# Editing a minibinder against a Streptomyces STAS domain-containing protein

The target was a STAS domain-containing protein from Streptomyces.

Target sequence: MENPTNAGTDQVLETNEPRFCVVPRTDRGISILRLSGDLDLTTVPLLMEAVNAAVHAEGRQRIVFDCTGLAFCDSSGLNFFLQLHKDADRTDGFVLAHVGTSFQGLLDLTGADQALTVTPDVDAALARLGPETI

Starting binder sequence: SPSIEAKLYKAIEKYLVDYLEKRIDEEFPDNEELRELVREIREKIESKEALTEEEAKDISESLAELREKIEEAAQ

Backbone model:
Amino acid sequence: MENPTNAGTDQVLETNEPRFCVVPRTDRGISILRLSGDLDLTTVPLLMEAVNAAVHAEGRQRIVFDCTGLAFCDSSGLNFFLQLHKDADRTDGFVLAHVGTSFQGLLDLTGADQALTVTPDVDAALARLGPETI
Amino acid sequence: SPSIEAKLYKAIEKYLVDYLEKRIDEEFPDNEELRELVREIREKIESKEALTEEEAKDISESLAELREKIEEAAQ
């Protein structure tokens, strides 16, 4: 913060970050969307925007949601994934990776884990989506 | 009678507030503001046998406010 180099400024900027952000990358032709913060009614639109961008960049796309930094997910956040699952035209499939205890409990409570695919990490998610075995 | 969906909304909101209360108890045991917010949210949930989608959205907004306050306390 008081550091005259960018390190202090970077820390301040991270402190001022929105409650939710998505960092995209591509690995083996699959979009990996790393989620950080809280997914709720007010932040779902940011996630939808990131999904739309990933799909538009590749047409239809396989997606891994890396939930390592997902600190909180409420009913609106869960509903987003359920609706994405139901919309067969939006993606070529997706997997939730690194789901934390709060979100896992929500998945268990609702039975959503019967519809949504969850893996312990991104590497497992990538293996599940696979290269050309579609 | 309340629908299965409305009962599920209530169960979800109760789960979420219970989760946050446990974390507050562990990390911020002396923070009265956070505990009052939990109490207010729990009252909204517990006062109803089931929740409509609109009621669940209202409670979710209160949970988002609680989350913001937790982040502030962690700073």
């Amino acid at each position: 913060m008081e550091n005259p180099t960018n390190a202090g400024t970077d820390q301040v900027l991270e402190t001022n970050e929105p409650r939710f952000c998505v960092v995209p990358r591509t690995d083996r032709g699959i979009s990996i969307l790393r989620l950080s913060g809280d997914l709720d009614l007010t932040t779902v639109p940011l996630l939808m925007e990131a999904v739309n961008a990933a799909v538009h960049a590749e047409g239809r796309q396989r997606i891994v949601f890396d939930c390592t930094g997902l600190a909180f997910c409420d009913s609106s956040g869960l509903n987003f994934f359920l609706q994405l699952h139901k919309d067969a035209d939006r993606t070529d499939g997706f997997v939730l990776a690194h789901v934390g205890t709060s979100f896992q409990g929500l998945l268990d409570l609702t039975g959503a884990d019967q519809a949504l695919t969850v893996t312990p990490d991104v590497d497992a998610a990538l293996a599940r989506l696979g290269p050309e075995t579609i | 009678s309340p629908s299965i969906e409305a009962k599920l909304y209530k169960a979800i909101e109760k789960y979420l507030v219970d989760y946050l209360e446990k974390r507050i108890d562990e990390e911020f045991p002396d923070n009265e503001e956070l505990r009052e917010l939990v109490r207010e949210i729990r009252e909204k949930i517990e006062s109803k046998e089931a929740l409509t989608e609109e009621e669940a959205k209202d409670i979710s907004e209160s949970l988002a406010e609680l989350r913001e306050k937790i982040e502030e306390a962690a700073q």

Every structure and outcome here came from a prediction model, so the effects on binding are plausible estimates that nobody measured.

## 1. I12V + R67Y

Let's begin with edits on two different binder helices. Ile12, in helix 1, rested against the target's Ser75, Leu106 and Thr110. Arg67, in helix 3, lay against target Phe72 and formed a salt bridge with target Asp38.

The variant was far less likely to bind, by the model, which could not place it reliably. Valine is a carbon smaller and tyrosine has no positive charge to offer an aspartate, so either edit could have been responsible. The starting design remained the parent sequence, the best so far and the basis for the next variant.

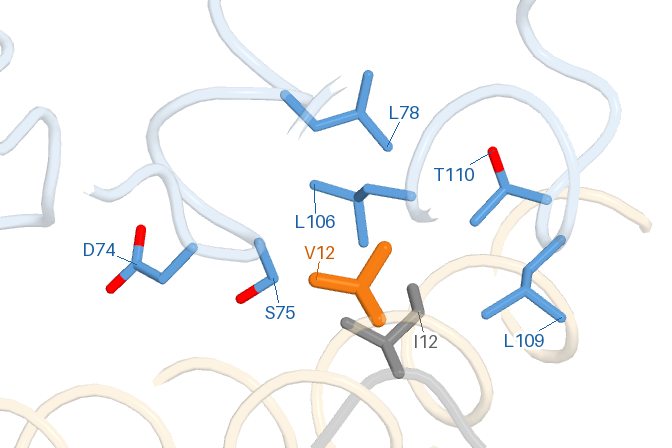
I12V near target Ser75, Leu106 and Thr110, with the old side chain in gray, the new one in orange and target residues in blue. Here and below, any dashes link polar atoms that lie close in one sampled model; only those that persist from model to model count as bonds in the text.

## 2. R67K

Next, the binder's Arg67 alone became lysine, a different positive side chain facing target Asp38 and Phe72.

This edit was predicted to be severely damaging and was dropped. No trustworthy arrangement of the complex emerged. Charge alone evidently did not suffice in this background, where arginine's longer reach and flat tip may have mattered.

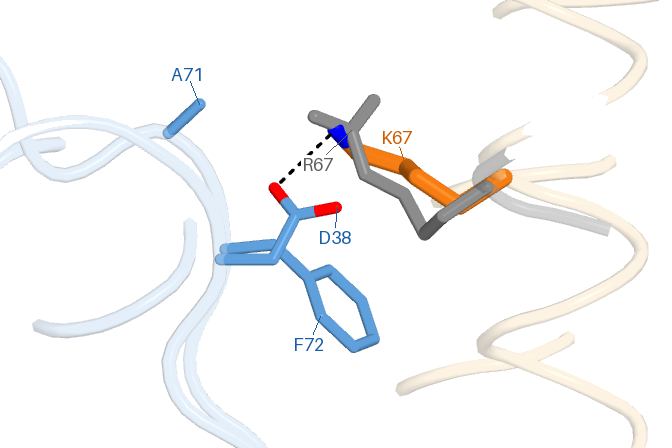
R67K beside target Asp38, Ala71 and Phe72.

## 3. A64W

The binder's Ala64, in helix 3, only grazed target Arg19 and Asp40. Here it became tryptophan.

By the model, binding became much less likely, and the parent sequence stayed. Trp64 did lean on target Arg19, so gaining a contact was no guarantee of a gain overall. The rigid double ring may have been too bulky beside these target loops.

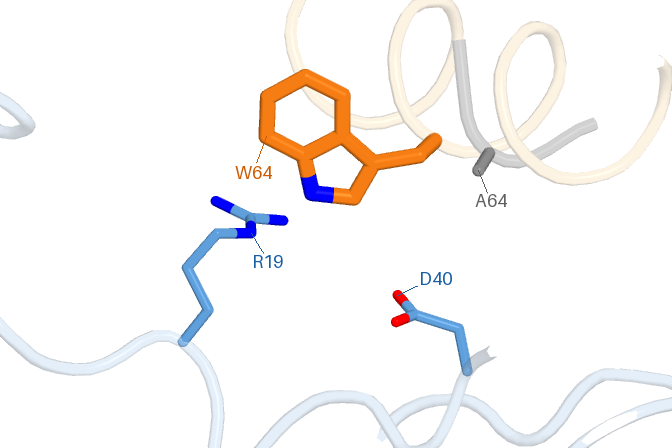
A64W with target Arg19 and Asp40.

## 4. K57E + A64I

This variant put isoleucine at that same position, near target Arg19 and Asp40. It also reversed the charge of binder Lys57, which lay against target Leu41 from helix 3.

The pair was predicted to be advantageous, and both edits entered the parent sequence. Ile64 settled against target Asp40, while Glu57 had no consistent partner. A medium-sized side chain plausibly filled space that alanine had left open, although the two edits cannot be credited separately.

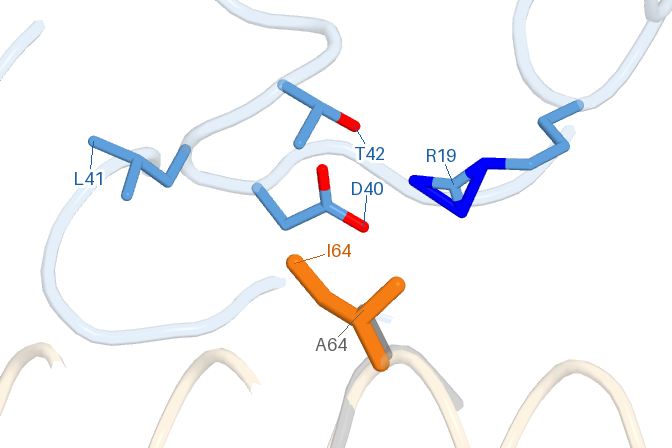
A64I among target Arg19, Asp40, Leu41 and Thr42.

## 5. L8I + Y15V

Back in helix 1, the binder's Leu8 touched target Thr110. Binder Tyr15 covered the target's Gly105, Leu106 and Leu109 and hydrogen-bonded to the backbone of its Ser102.

Replacing both made the binder far less likely to bind, by the model, and neither edit was kept. Its position on the target became uncertain. Valine has neither tyrosine's broad ring nor its hydroxyl, a likely cost, but adding two beta-branched residues could also have strained the helix.

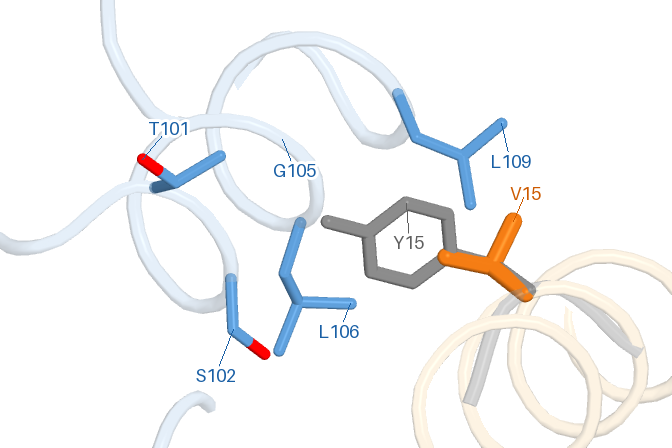
Y15V, with the variant laid onto the parent's pose, near target Ser102, Gly105, Leu106 and Leu109.

## 6. L8Q

What about binder Leu8 by itself? Its hydrophobic side chain, next to target Thr110, was exchanged for polar glutamine.

The model made this variant more likely to bind, and it became the parent sequence. Gln8 only brushed Thr110, but the binder's Ile4, in the N-terminal loop, now met target Ser75, Leu78 and Asn79. The benefit may therefore have been indirect, with glutamine letting that end of the binder sit closer.

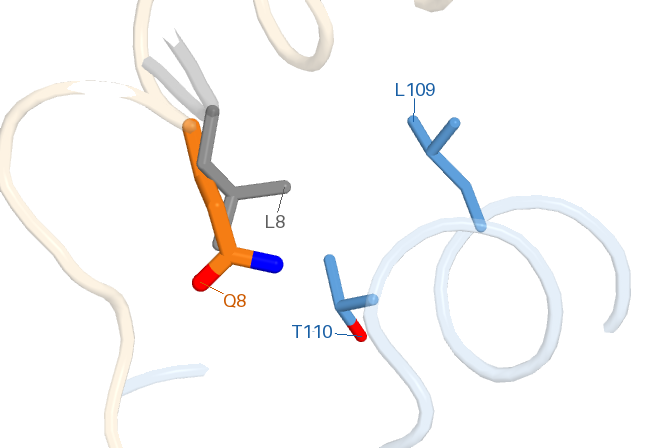
L8Q near target Leu109 and Thr110.

## 7. I4L

The binder's Ile4, lying against target Ser75, Leu78 and Asn79, was then changed to its isomer, leucine.

The swap was predicted to be tolerated, with no clear gain, so isoleucine stayed. Leu4 kept target Asn79 but otherwise shifted to Leu82 and Thr110. Elsewhere, binder Glu13 hydrogen-bonded to target Ser75, and binder Glu57 reached target Leu41. This patch seemed to accept either hydrophobic shape.

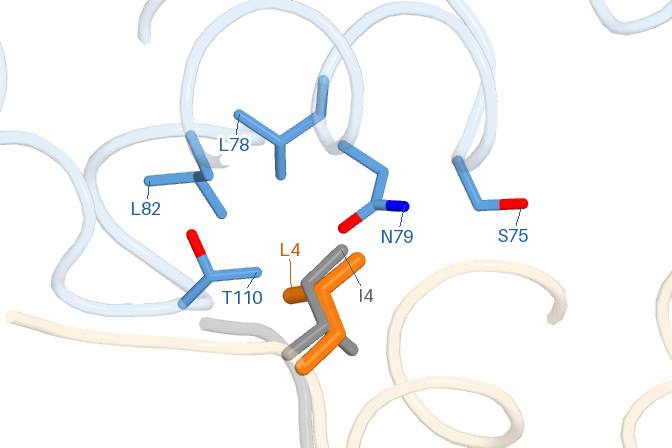
I4L among target Ser75, Leu78, Asn79, Leu82 and Thr110.

## 8. I64Y

Here the binder's Ile64, which rested on target Asp40, became tyrosine.

The edit was predicted to be damaging and was set aside. Tyr64 contacted target Arg19 and Thr42 instead, and binder Glu68 lost its contact and salt bridge with Arg19. Recall the tryptophan at this position: both results suggest that a large aromatic ring sat awkwardly here.

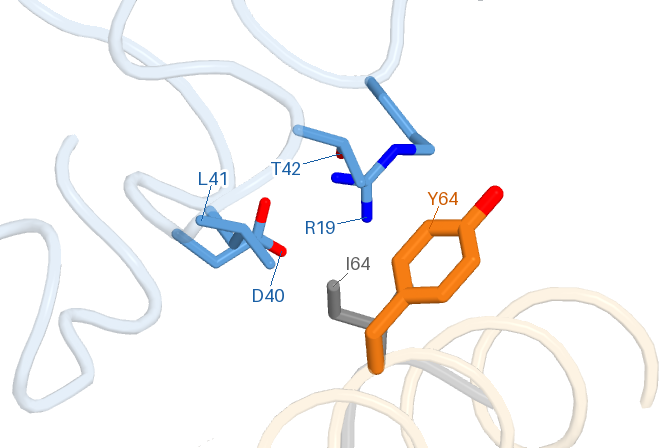
I64Y with target Arg19, Asp40, Leu41 and Thr42.

## 9. Y19F + E57V + R67K + E68I

Four binder residues changed together. Tyr19, in helix 1, touched target Ser102, and Glu57 skimmed target Leu41. Arg67 paired with target Asp38 beside Phe72, while Glu68, also in helix 3, formed its salt bridge with target Arg19.

By the model, this variant was about as likely to bind as the parent sequence, which was retained. Phe19 reached both Phe72 and Ser102 on the target, Val57 still skimmed Leu41, and Ile68 lay against Arg19 without a charge pair. Lys67 preserved the Asp38 salt bridge and the Phe72 contact. So lysine could serve here after all, perhaps because other edits now supported the interface.

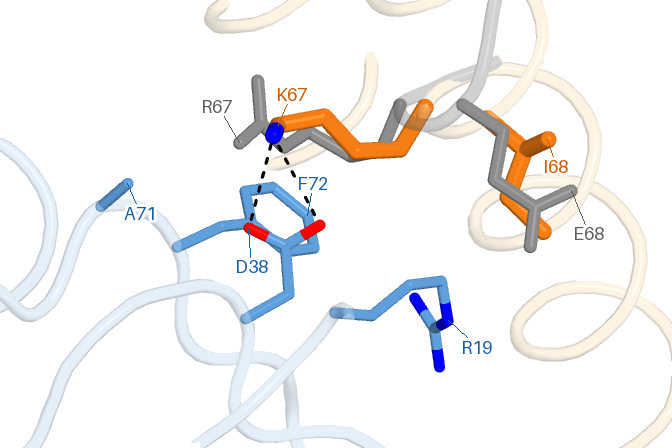
R67K and E68I near target Arg19, Asp38 and Phe72.

## 10. A11V + Y19V

Two helix 1 residues of the binder became valine: Ala11, at the fringe of target Leu109, and Tyr19, against target Ser102.

The model predicted that the combination was tolerated, though it was not adopted. Val11 made firmer contact with Leu109, while Val19 nearly lost Ser102. A gain may have offset a loss, or neither position mattered much.

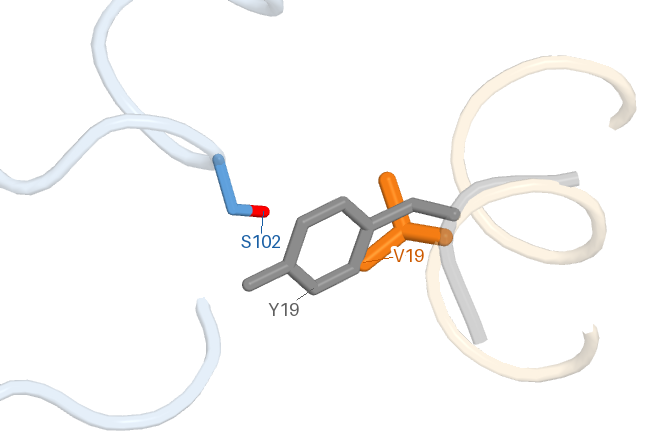
Y19V beside target Ser102.

## 11. I12N + S60R

The binder's Ile12, against target Ser75, Leu106 and Thr110, became asparagine. Binder Ser60, in helix 3 and just within reach of target Asp74 and Ser75, became arginine.

These edits were predicted to be highly damaging, and both were discarded. The model found no dependable placement for the binder. A polar amide would be a poor partner for target Leu106, and arginine might have crowded its new site; this variant could not distinguish the two explanations.

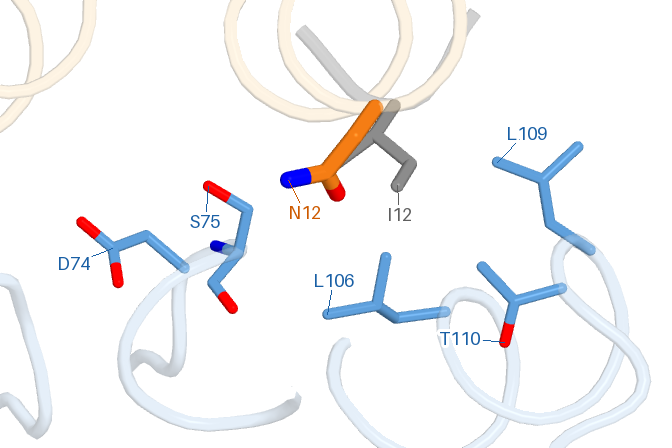
I12N, with the variant laid onto the parent's pose, near target Ser75, Leu106 and Thr110.

## 12. Y15E + L16W

Now consider two neighbors in the binder. Tyr15 bonded to the backbone of target Ser102 and lay over Gly105, Leu106 and Leu109, while Leu16 sat against target Phe72 and Asp74.

Binding was much less likely, by the model, so the parent sequence stood. Again the binder's location was uncertain. Glutamate presumably brought a charge to a largely nonpolar surface, and tryptophan may have overfilled leucine's space.

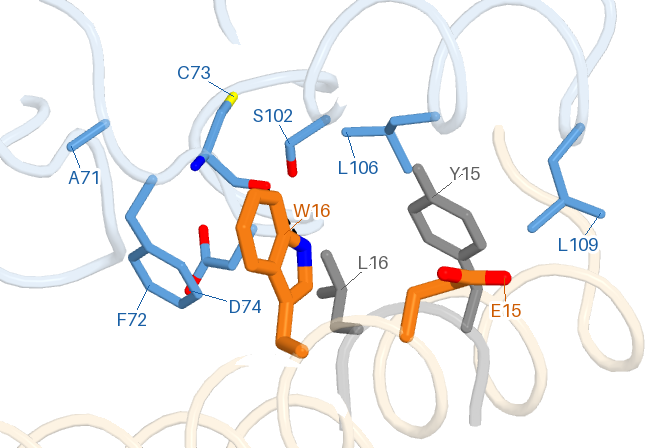
Y15E and L16W near target Phe72, Asp74, Ser102, Leu106 and Leu109.

## 13. P2S + I12Y

The binder's Pro2, in the N-terminal loop, made only glancing contact with target Leu82 and Ala115. It became serine, while binder Ile12, on target Ser75, Leu106 and Thr110, became tyrosine.

The prediction was strongly damaging, and neither edit went forward. Ser2 had no lasting partner. Tyr12 kept isoleucine's contacts and added target Leu109, so the contacts alone did not explain the result. One possibility is that the ring wedged the helices apart.

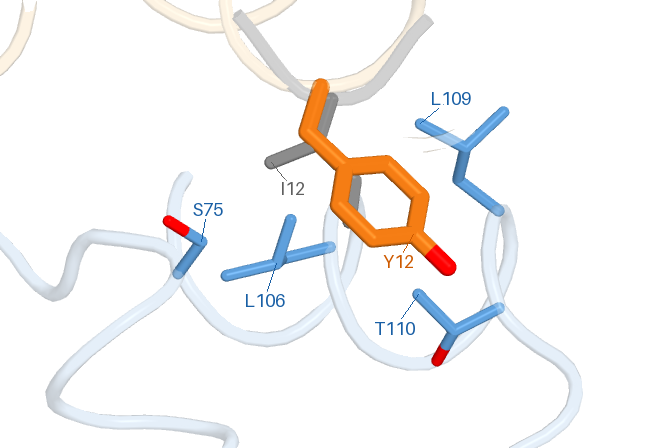
I12Y against target Ser75, Leu106, Leu109 and Thr110.

## 14. S3L + Y19F + S60N + E68S

These edits spanned the binder. Ser3, in the N-terminal loop, grazed target Leu82, and Tyr19 touched target Ser102. Ser60 just reached target Asp74 and Ser75, and Glu68 was salt-bridged to target Arg19.

This variant was more likely to bind, by the model, and all four edits joined the parent sequence. Leu3 lay against target Gln83, and Phe19 kept Ser102. Asn60 met target Asp74 and hydrogen-bonded to Ser75, while Ser68 let go of Arg19. Asparagine's extra reach and polar amide plausibly suited that polar site, but no edit was isolated. The Arg19 salt bridge appeared dispensable.

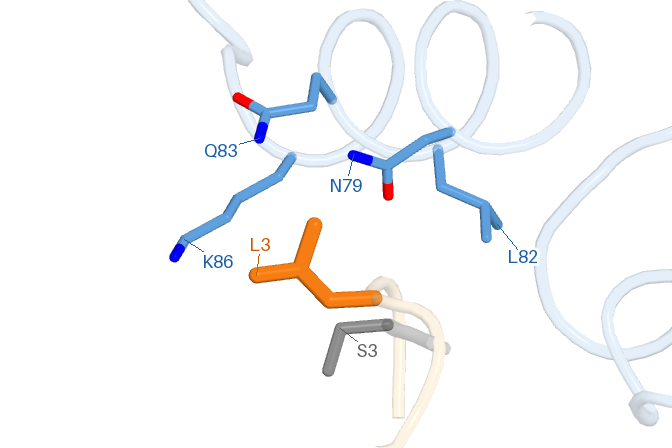
S3L near target Asn79, Leu82, Gln83 and Lys86.

## 15. E13Q + L16M + F19W + E61M

In the binder's helix 1, Glu13 brushed target Ser75, Leu16 contacted target Phe72 and Asp74, and Phe19 touched target Ser102. In helix 3, Glu61 lightly met target Leu41.

Changing all four was predicted to be very damaging, leaving the parent sequence in place. Gln13 had no regular contact, and Trp19 stayed on Ser102. Binder Met61 reached target Thr42, and binder Arg67 pressed closer to target Asp38. However, both Met16 and Asn60 of the binder lost target Asp74. Loosening around that aspartate may have outweighed the additions.

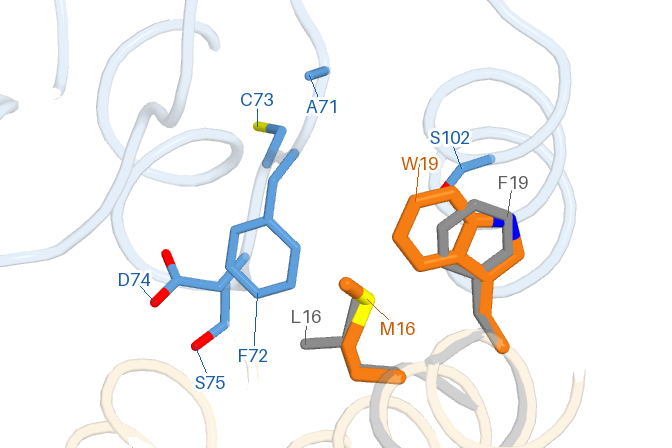
L16M and F19W near target Phe72, Asp74 and Ser102.

## 16. L16S + L20M + R67I + Q75Y

Three of these binder residues surrounded target Phe72: Leu16, which also touched target Asp74; Leu20, in helix 1; and Arg67, which paired with target Asp38. The binder's terminal Gln75 grazed target Asn16.

The model rated this variant far less likely to bind, and it was not pursued. Ser16, Met20 and Ile67 all still touched Phe72, and binder Glu13 gained a hydrogen bond to target Ser75. Yet the Asp38 salt bridge and position 16's contact with Asp74 were gone, and Tyr75 found no stable partner. Touching Phe72 was apparently not enough.

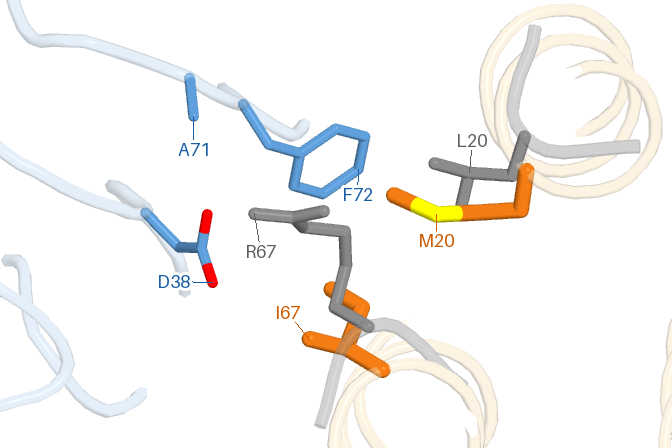
R67I and L20M around target Asp38, Ala71 and Phe72.

## 17. D58E

The binder's Asp58, in helix 3, had no persistent contact with the target. It was lengthened to glutamate.

This was predicted to be tolerated, with essentially no change, and aspartate was retained. Glu58 also stayed clear of the target, and preserving the charge there probably left the interface undisturbed.

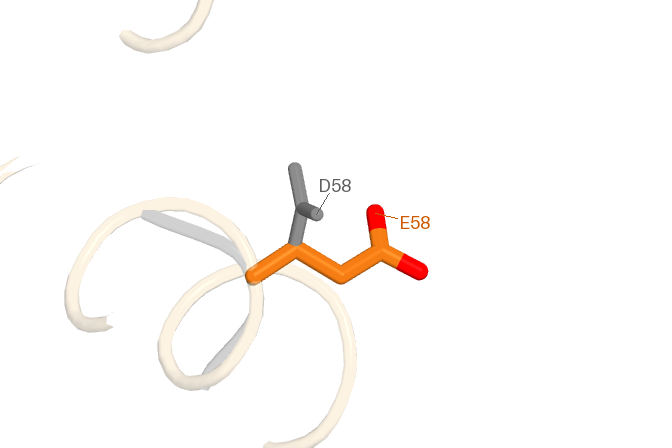
D58E, with no target residue close enough to be drawn.

## 18. P2S + E61L

In the parent sequence, binder Pro2 now rested on target Lys86, and binder Glu61 skimmed target Leu41. They became serine and leucine.

Binding was neither more nor less likely to any clear degree, by the model, and the edits were not kept. Ser2 and the backbone of binder Leu3 hydrogen-bonded to target Asn79. Binder Leu61 nestled against target Leu41, and binder Gln8 against target Thr110. These contacts brought no evident advantage. Still, the tolerance of P2S here hinted that I12Y had been the costlier edit in variant 13.

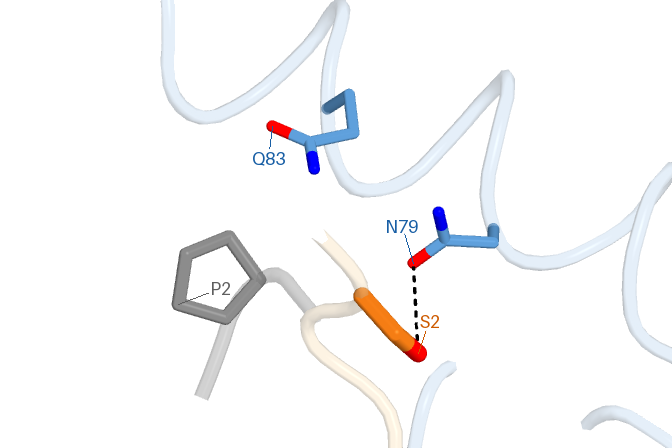
P2S, with the old binder laid onto the new pose, near target Asn79 and Gln83.

## What the predictions favored

The best design was variant 14, carrying S3L + L8Q + Y19F + K57E + S60N + A64I + E68S. It was far more likely to bind than the starting design, by the model, and its interface was predicted with confidence.

Final binder sequence: SPLIEAKQYKAIEKYLVDFLEKRIDEEFPDNEELRELVREIREKIESKEALTEEEAEDINESLIELRSKIEEAAQ

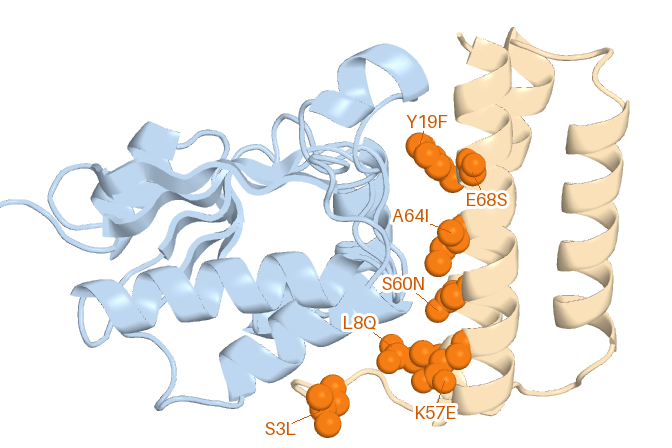
The final complex, with the target in pale blue, the binder in pale orange and side chains that differ from the start as orange spheres.

So what did this target want? Along helix 1, the predictions favored a medium-sized hydrophobic residue, Ile12, against target Leu106 and Thr110. They favored aromatic Tyr15 across target Gly105, Leu106 and Leu109, with its hydrogen bond to the Ser102 backbone, and Leu16 against target Phe72 and Asp74. Every variant that altered one of these three binder positions fared much worse, though always with other edits present.

On helix 3, they favored a positive side chain at position 67 for target Asp38, with arginine safer than lysine. The best design also had a small amide, Asn60, at target Asp74 and Ser75, and aliphatic Ile64 at target Asp40.

Near the binder's N terminus, the predictions preferred glutamine to leucine at position 8, where it ultimately hydrogen-bonded to the backbone of target Thr110. Either isoleucine or leucine suited position 4, beside target Asn79. Binder positions 2, 11, 19, 57, 58, 61 and 68 looked more forgiving.

The changes to avoid, on these predictions, were large aromatic rings at binder position 64, loss of the positive charge at 67, and changes of size or polarity at 12, 15 and 16.